The target, a bacterial DinB-like domain-containing protein: MDTHCKTIIWQQFGAAIDTLENAIVACPDDLWADRKKQPEFWAVVHHTVFWLDYYLSESANNFVPPAPFGLEELDPAGVLPERPYTKDELLKYLEHGRKKCRTTIEAMTDEQATRPYKFGRLDLSFGELLLYSMRHVQHGAAQLNLILRQTFDIPSPWIFKAKE

The starting design, a minibinder of 76 residues: GPKRTRPAFNRIYQRFRRRMIAAVRAGYTKEEQQAIADEHFDEIEANLDDSFAYAFFLFVESFLTKTPDEILAFLQ

Backbone model:
Amino acid sequence: MDTHCKTIIWQQFGAAIDTLENAIVACPDDLWADRKKQPEFWAVVHHTVFWLDYYLSESANNFVPPAPFGLEELDPAGVLPERPYTKDELLKYLEHGRKKCRTTIEAMTDEQATRPYKFGRLDLSFGELLLYSMRHVQHGAAQLNLILRQTFDIPSPWIFKAKE
Amino acid sequence: GPKRTRPAFNRIYQRFRRRMIAAVRAGYTKEEQQAIADEHFDEIEANLDDSFAYAFFLFVESFLTKTPDEILAFLQ
């Protein structure tokens, strides 16, 4: 994959990640783990960051999230983690996902990009999975920004390109 | 303490669980069991995030090699 294609993908994927990061930082302390809001803000953040990490993993069979995160997202009963993760924990997890994303794009070969991935009805090449994951990150960030706007009248800046 | 769940996802799962237990007890084939799972997969996709639909897909795929007794033990 040529350098221009990698730059285009990173600039847009990194922008989605930056959008998610801004929503996390902007969240008021009393909203973060408020159980009267459904879905809970922290849980939407965790879901979004977990699947960023999961989709970018080369081997789904041996996926292990970094401590303290677990595999509750894979439980079909919709099980939540034992406790809300903190903003700081999830910002660190987001940084883990950002670095994995950047490394994956920088190392992308044409062979890797064409490798088939099948996740249920999700039947994509790996290059398509990158764009799918980017859409999922932006989707989660948009849900969080809507909550912030509706509940606290907090605006969200529009991010055109990755900060770094 | 008791594990909390996401209410919408858990309701869909519990409906699937009840239907699948009844189907296995009634001697449904693997193909008939898959048809039930496909209906619930469609419900998840229509109402929820596709990442949760994938988590459900992984769970259902684990039935491919299980006996009826193993499935009942797993769901109960």
């Amino acid at each position: 994959m040529d350098t221009h294609c990698k730059t285009i993908i990173w600039q847009q994927f990194g922008a989605a990640i930056d959008t998610l990061e801004n929503a996390i930082v902007a969240c008021p302390d009393d909203l973060w783990a408020d159980r009267k809001k459904q879905p809970e803000f922290w849980a939407v953040v965790h879901h979004t960051v977990f699947w960023l990490d999961y989709y970018l993993s080369e081997s789904a069979n041996n996926f292990v999230p970094p401590a303290p995160f677990g595999l509750e997202e894979l439980d079909p009963a919709g099980v939540l983690p034992e406790r809300p993760y903190t903003k700081d924990e999830l910002l660190k997890y987001l940084e883990h996902g950002r670095k994995k994303c950047r490394t994956t794009i920088e190392a992308m070969t044409d062979e890797q990009a064409t490798r088939p991935y099948k996740f249920g009805r999700l039947d994509l090449s790996f290059g398509e999975l990158l764009l799918y994951s980017m859409r999922h990150v932006q989707h989660g960030a948009a849900q969080l920004n809507l909550i912030l706007r509706q509940t606290f009248d907090i605006p969200s800046p529009w991010i055109f390109k990755a900060k770094e | 303490g008791p594990k909390r769940t996401r209410p919408a996802f858990n309701r869909i799962y519990q409906r699937f669980r009840r239907r699948m237990i009844a189907a296995v007890r009634a001697g449904y084939t693997k193909e008939e069991q898959q048809a039930i799972a496909d209906e619930h997969f469609d419900e998840i996709e229509a109402n929820l995030d596709d990442s949760f639909a994938y988590a459900f897909f992984l769970f259902v795929e684990s039935f491919l090699t299980k006996t009826p007794d193993e499935i009942l033990a797993f769901l109960q």

The site on the target comprised an exposed stretch from E73 to L80, a helical surface bearing H47, W51, Y54, Y55, Y132, H136 and H139, and a loop from F119 to L122. The binder laid its N-terminal loop and first helix along the exposed stretch, its second helix beside target R121, and its third helix across the aromatic surface.

All structures and binding outcomes here came from computation rather than measurement. Each mutant was made from the baseline, the best design up to that point, and its replacements were carried forward only if it was a better predicted binder.

The first mutant changed F to I at position 52 and F to Y at position 59, third-helix sites that had rested against target H47 and P76, respectively. Predicted binding was about the same. I52 only grazed target E73, while Y59 kept the proline contact, suggesting that a ring at position 52 was dispensable.

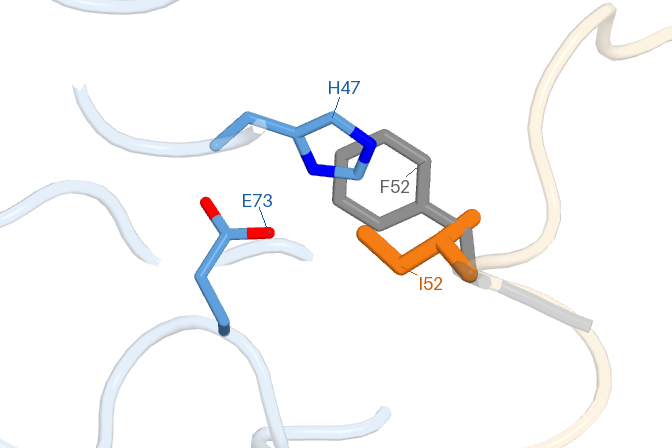
F to I at position 52 near target H47 and E73, with the old side chain gray, the new one orange and target residues blue. In every panel, a dashed line is a polar contact in that particular model; only those that persist from model to model count as bonds in the text.

Next came R to K at position 4 and D to A at position 49, both in loops. R4 had formed a salt bridge with target E40, and D49 had hydrogen-bonded to target H47 and H136. This mutant was a poorer predicted binder. Lysine kept a backbone hydrogen bond to target L80 but lost the bridge, and alanine made no lasting contact. Either loss could have been responsible.

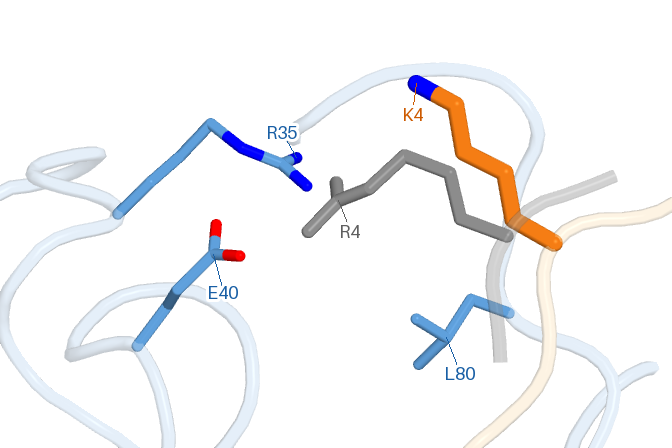
R to K at position 4, with target R35, E40 and L80.

R to Y at position 4 was paired with Y to I at position 13. The arginine had reached target E40 and L80, and the first-helix tyrosine had covered target P76 and A77. The result was a far poorer predicted binder. It could not be placed reliably on the target, perhaps because both replacements loosened the grip on the same stretch.

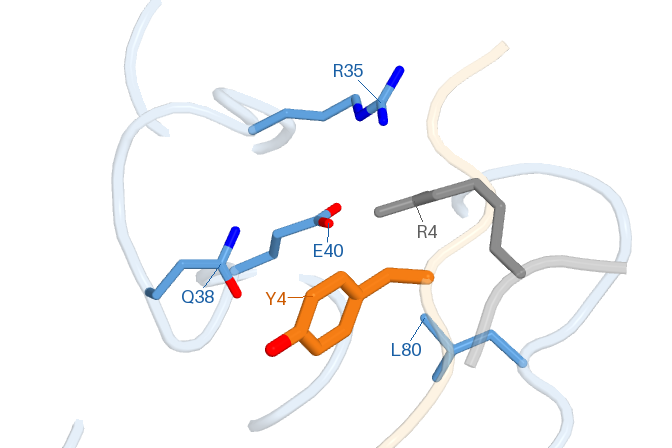
R to Y at position 4, with target R35, Q38, E40 and L80.

Another mutant carried R to P at position 6 and D to N at position 49. R6 had made a salt bridge to target E73 and a backbone hydrogen bond to target G78, while D49 had engaged the target histidines. It was a much poorer predicted binder, and its position on the target was uncertain. Proline restricts the backbone and lacks an amide hydrogen, so it may have disrupted the loop's pairing, although its effect was not isolated.

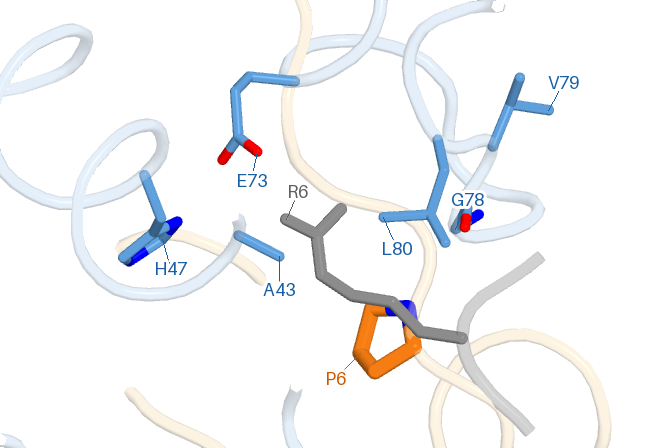
R to P at position 6, overlaid on the baseline pose near target E73, G78 and L80.

F to L at position 41 was combined with Y to T at position 54. Binder F41 had touched target R121, and binder Y54 had lain against target W51, Y54 and F119. This was a better predicted binder and became the baseline. L41 still met target R121, while T54 retained target W51 and F119. Smaller side chains may have fitted more easily, but neither replacement could be credited alone.

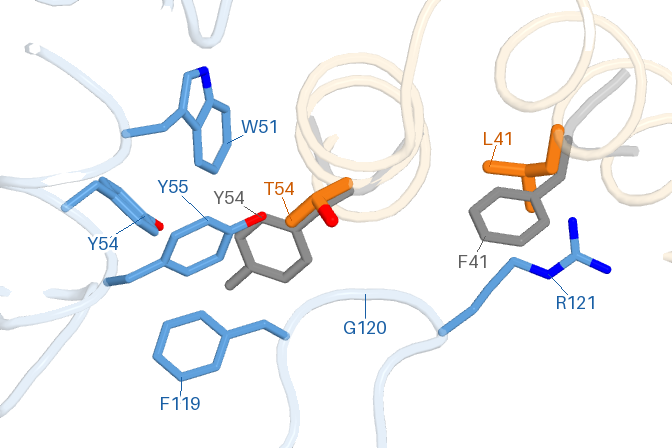
Y to T at position 54 and F to L at position 41, with target W51, Y54, F119 and R121.

The next replacements were F to I at position 9 and F to L at position 63. F9, in the first helix, had contacted target P76 and G78, whereas F63, in the third, had no consistent target partner. A better predicted binder resulted, and both were kept. I9 touched only target G78 and L63 remained out of contact, so the contacts did not explain the gain.

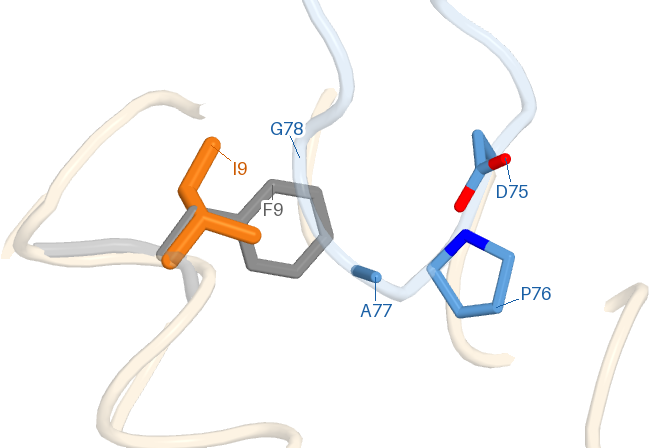
F to I at position 9, beside target D75 through G78.

In the third helix, S to F at position 51 accompanied F to Q at position 57. S51 had hydrogen-bonded to target Y55 and H136, and F57 had leaned on target G120 and R121. The pair made a poorer predicted binder. F51 lay among the target's rings without those hydrogen bonds, and Q57 kept only target G120. Added nonpolar contact apparently did not make up for what was lost.

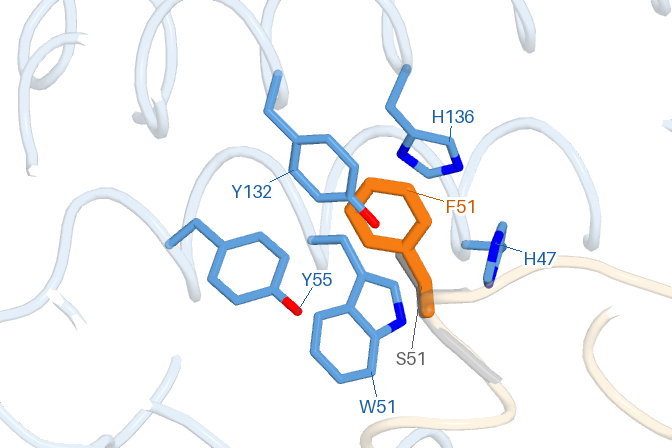
S to F at position 51, among target W51, Y55, Y132 and H136.

R to D at position 4 reversed the charge of the residue paired with target E40, while F to I at position 56 altered one that had brushed target P76. The mutant was a poorer predicted binder. D4 formed a salt bridge with target R35 instead, and I56 settled against the proline. The new ion pair was possibly an inadequate substitute for arginine's longer reach and packing.

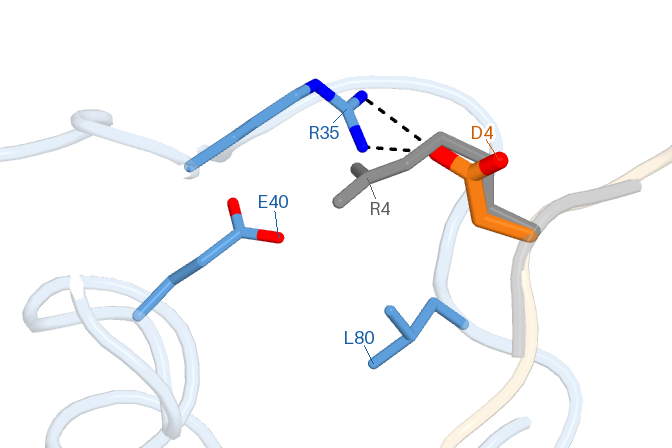
R to D at position 4, with target R35, E40 and L80.

R to V at position 6 and F to H at position 57 followed. R6 had paired with target E73, and F57 had met target G120 and R121. The mutant was neither a better nor a poorer predicted binder. V6 lost the salt bridge but kept the backbone bond to target G78 and contact with target L80, while H57 retained target G120. The bridge therefore seemed dispensable.

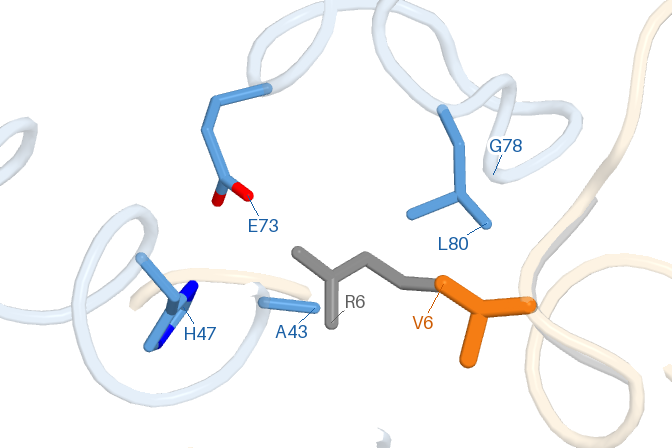
R to V at position 6, with target E73, G78 and L80.

D to P at position 50 was tried with F to G at position 57. D50, at the start of the third helix, had only skimmed target L122 and Y132, while F57 had rested on target G120 and R121. The combination gave a better predicted binder and a new baseline. Neither new residue made much contact, but binder D49 now nestled against target H47 and H136 and hydrogen-bonded to target H139. Proline often suits a helix's first turn and may have steadied its neighbor, though removing the ring could also have helped.

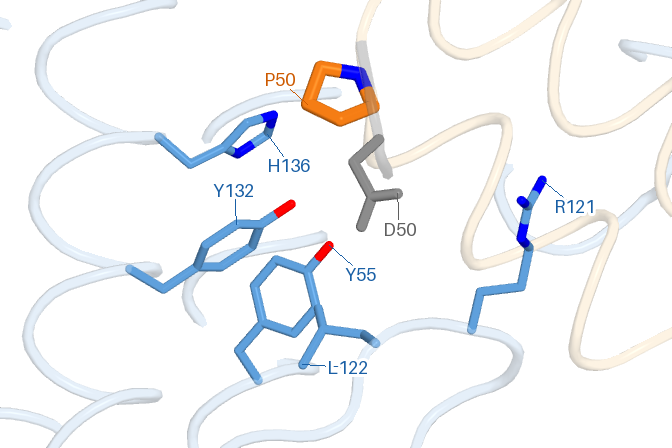
D to P at position 50, with target L122, Y132 and H136.

The following mutant changed S to G at position 51 and A to G at position 53. The serine had touched target W51 and bonded to target Y55 and H136; the alanine had no regular contact. It proved a poorer predicted binder. G51 made only glancing contacts and G53 no lasting ones. Loss of the hydroxyl, a more flexible helix, or both probably accounted for the decline.

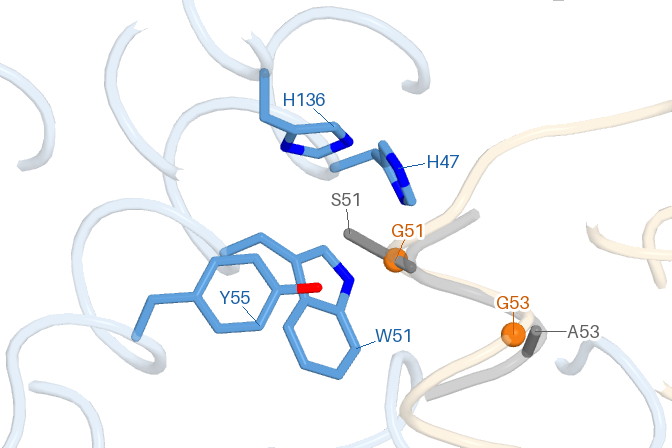
S to G at position 51 and A to G at position 53, with target H47, W51, Y55 and H136.

F to K at position 52 came with L to I at position 58. F52 had lain against target H47, and L58 against target Y54 and F119. This mutant was a poorer predicted binder than the baseline. Those contacts persisted, and K52 added a salt bridge to target E73, but binder D49, T54 and E61 lost hydrogen bonds to target H139, Y55 and G120, respectively. The helix may have shifted to accommodate the new side chains.

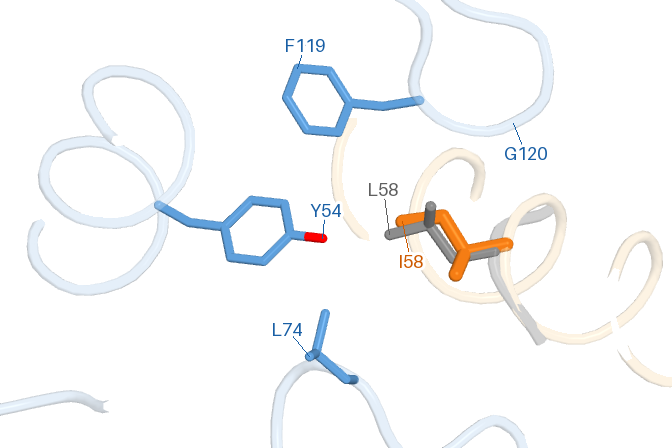
L to I at position 58, with target Y54, L74, F119 and G120.

R to Q at position 6 and F to V at position 52 altered the partners of target E73 and H47, respectively. Predicted binding was essentially unchanged. Q6 gave up the salt bridge but held target G78 and L80, and V52 only brushed the histidine. Again, neither the charge nor the ring appeared essential.

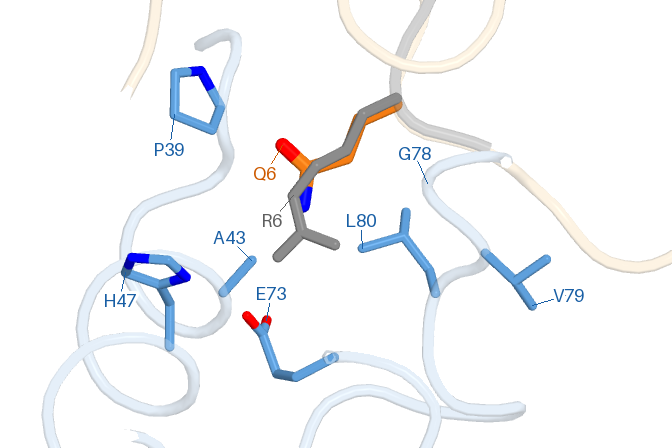
R to Q at position 6, with target E73, G78 and L80.

R to K at position 4 was then joined by D to N at position 49. R4 had bridged to target E40, and D49 had bonded to target H47, H136 and H139. Together they yielded a poorer predicted binder. K4 lost the bridge and N49 lost the bond to target H139, suggesting that even chemically similar residues could not reproduce the original geometry.

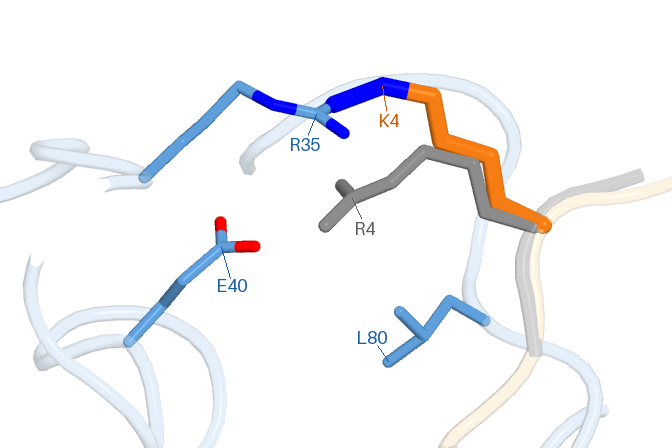
R to K at position 4, beside target R35, E40 and L80.

Another pairing was R to Y at position 6 with A to L at position 55. R6 had reached target E73, and A55, in the third helix, had sat against target W51 and L74. The outcome was a poorer predicted binder. Y6 traded the salt bridge for contact with target P39, L55 kept alanine's partners, and binder T5 lost target V79. Bulk at either site may have disturbed the fit.

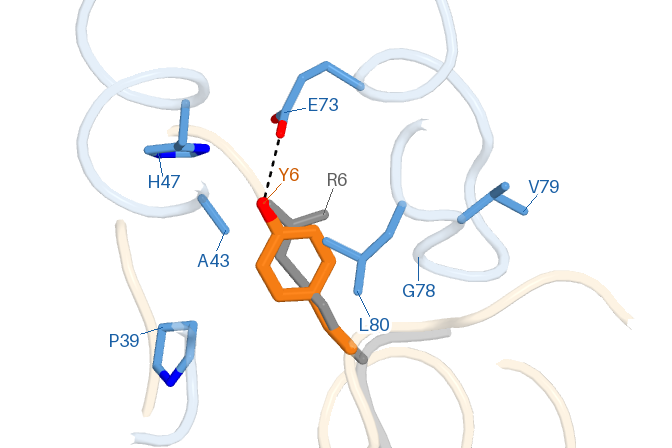
R to Y at position 6, with target P39, E73, G78 and L80.

T to V replacements were made at positions 5 and 54. T5 had touched target G78 and V79, while T54 had touched target W51 and F119 and hydrogen-bonded to target Y55. The mutant was a comparable predicted binder. Both valines preserved the packing, and V54 exchanged the hydrogen bond for contact with target L122. Shape seemed to matter more here than the hydroxyl.

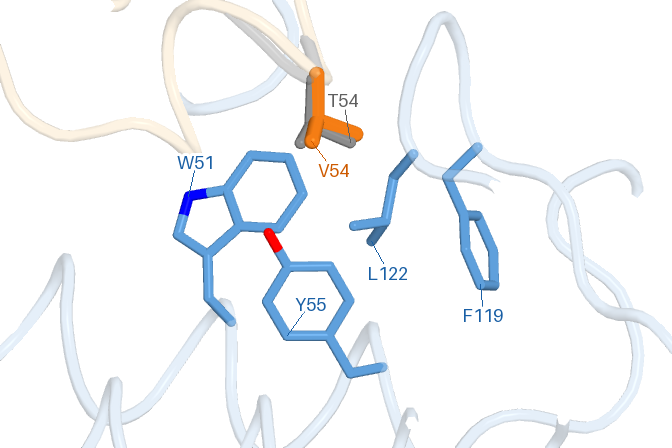
T to V at position 54, with target W51, Y55, F119 and L122.

R to I at position 4 and A to R at position 55 changed the partner of target E40 and the small residue facing target W51 and L74. A far poorer predicted binder emerged. I4 retained only its backbone bond to target L80, while R55 added hydrogen bonds to the backbone of target E73 and D75. These presumably could not offset the missing R4 contacts, the cost of a bulky charge on a nonpolar patch, or both.

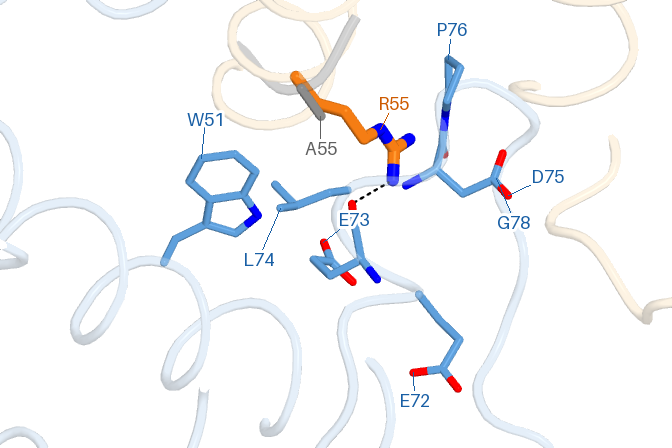
A to R at position 55, with target W51, E73, L74 and D75.

Y to R at position 13 was combined with A to G at position 55. Y13 had covered target P76 and A77, and A55 had met target W51 and L74. This was a much poorer predicted binder. R13 kept tyrosine's partners, but G55 scarcely reached alanine's, and binder N10 lost its hydrogen bond to the backbone of target A77. Packing may have loosened under both helices.

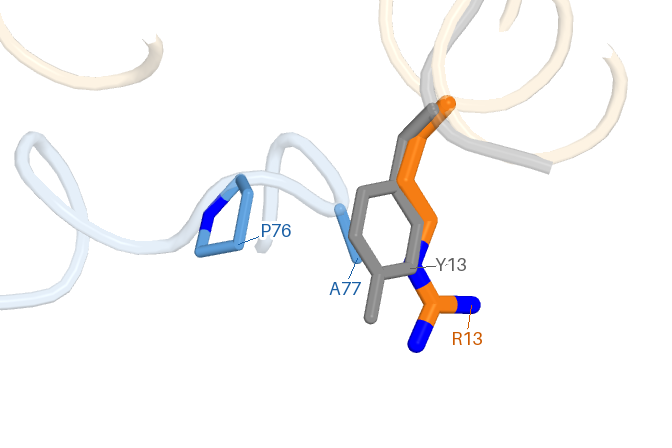
Y to R at position 13, with target P76 and A77.

The best design overall carried F to I at position 9, F to L at positions 41 and 63, D to P at position 50, Y to T at position 54 and F to G at position 57. It was a far better predicted binder than the start, with a confidently modelled interface.

Its sequence was: GPKRTRPAINRIYQRFRRRMIAAVRAGYTKEEQQAIADEHLDEIEANLDPSFATAFGLFVESLLTKTPDEILAFLQ

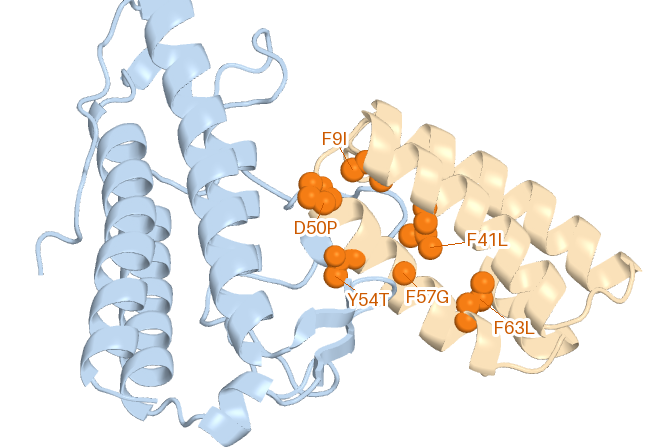
The final complex, with the target pale blue, the binder pale orange and side chains that differ from the start as orange spheres.

Because replacements came in pairs, the preferences of single positions remained inferences. Along the target's exposed stretch, the predictions favored a binder loop whose backbone paired with target G78 and L80, an arginine at position 4 to reach target E40, and a tyrosine at position 13 over target P76 and A77. Binder position 6 tolerated valine or glutamine, whereas proline and tyrosine appeared only in poorer predicted binders. In the second helix, L41 and the acidic D42 and E45 met target R121, although the acids were never varied.

On the aromatic surface, the predictions favored aspartate at binder position 49 for the target histidines, serine at 51 for target Y55 and H136, compact threonine or valine at 54, and alanine at 55 against target W51 and L74. Proline at 50 with glycine at 57 also suited this face, and position 52 accepted branched nonpolar residues. The predictions argued against either glycine or bulky side chains at 51 and 55, and against gaining a salt bridge at the expense of the existing polar contacts.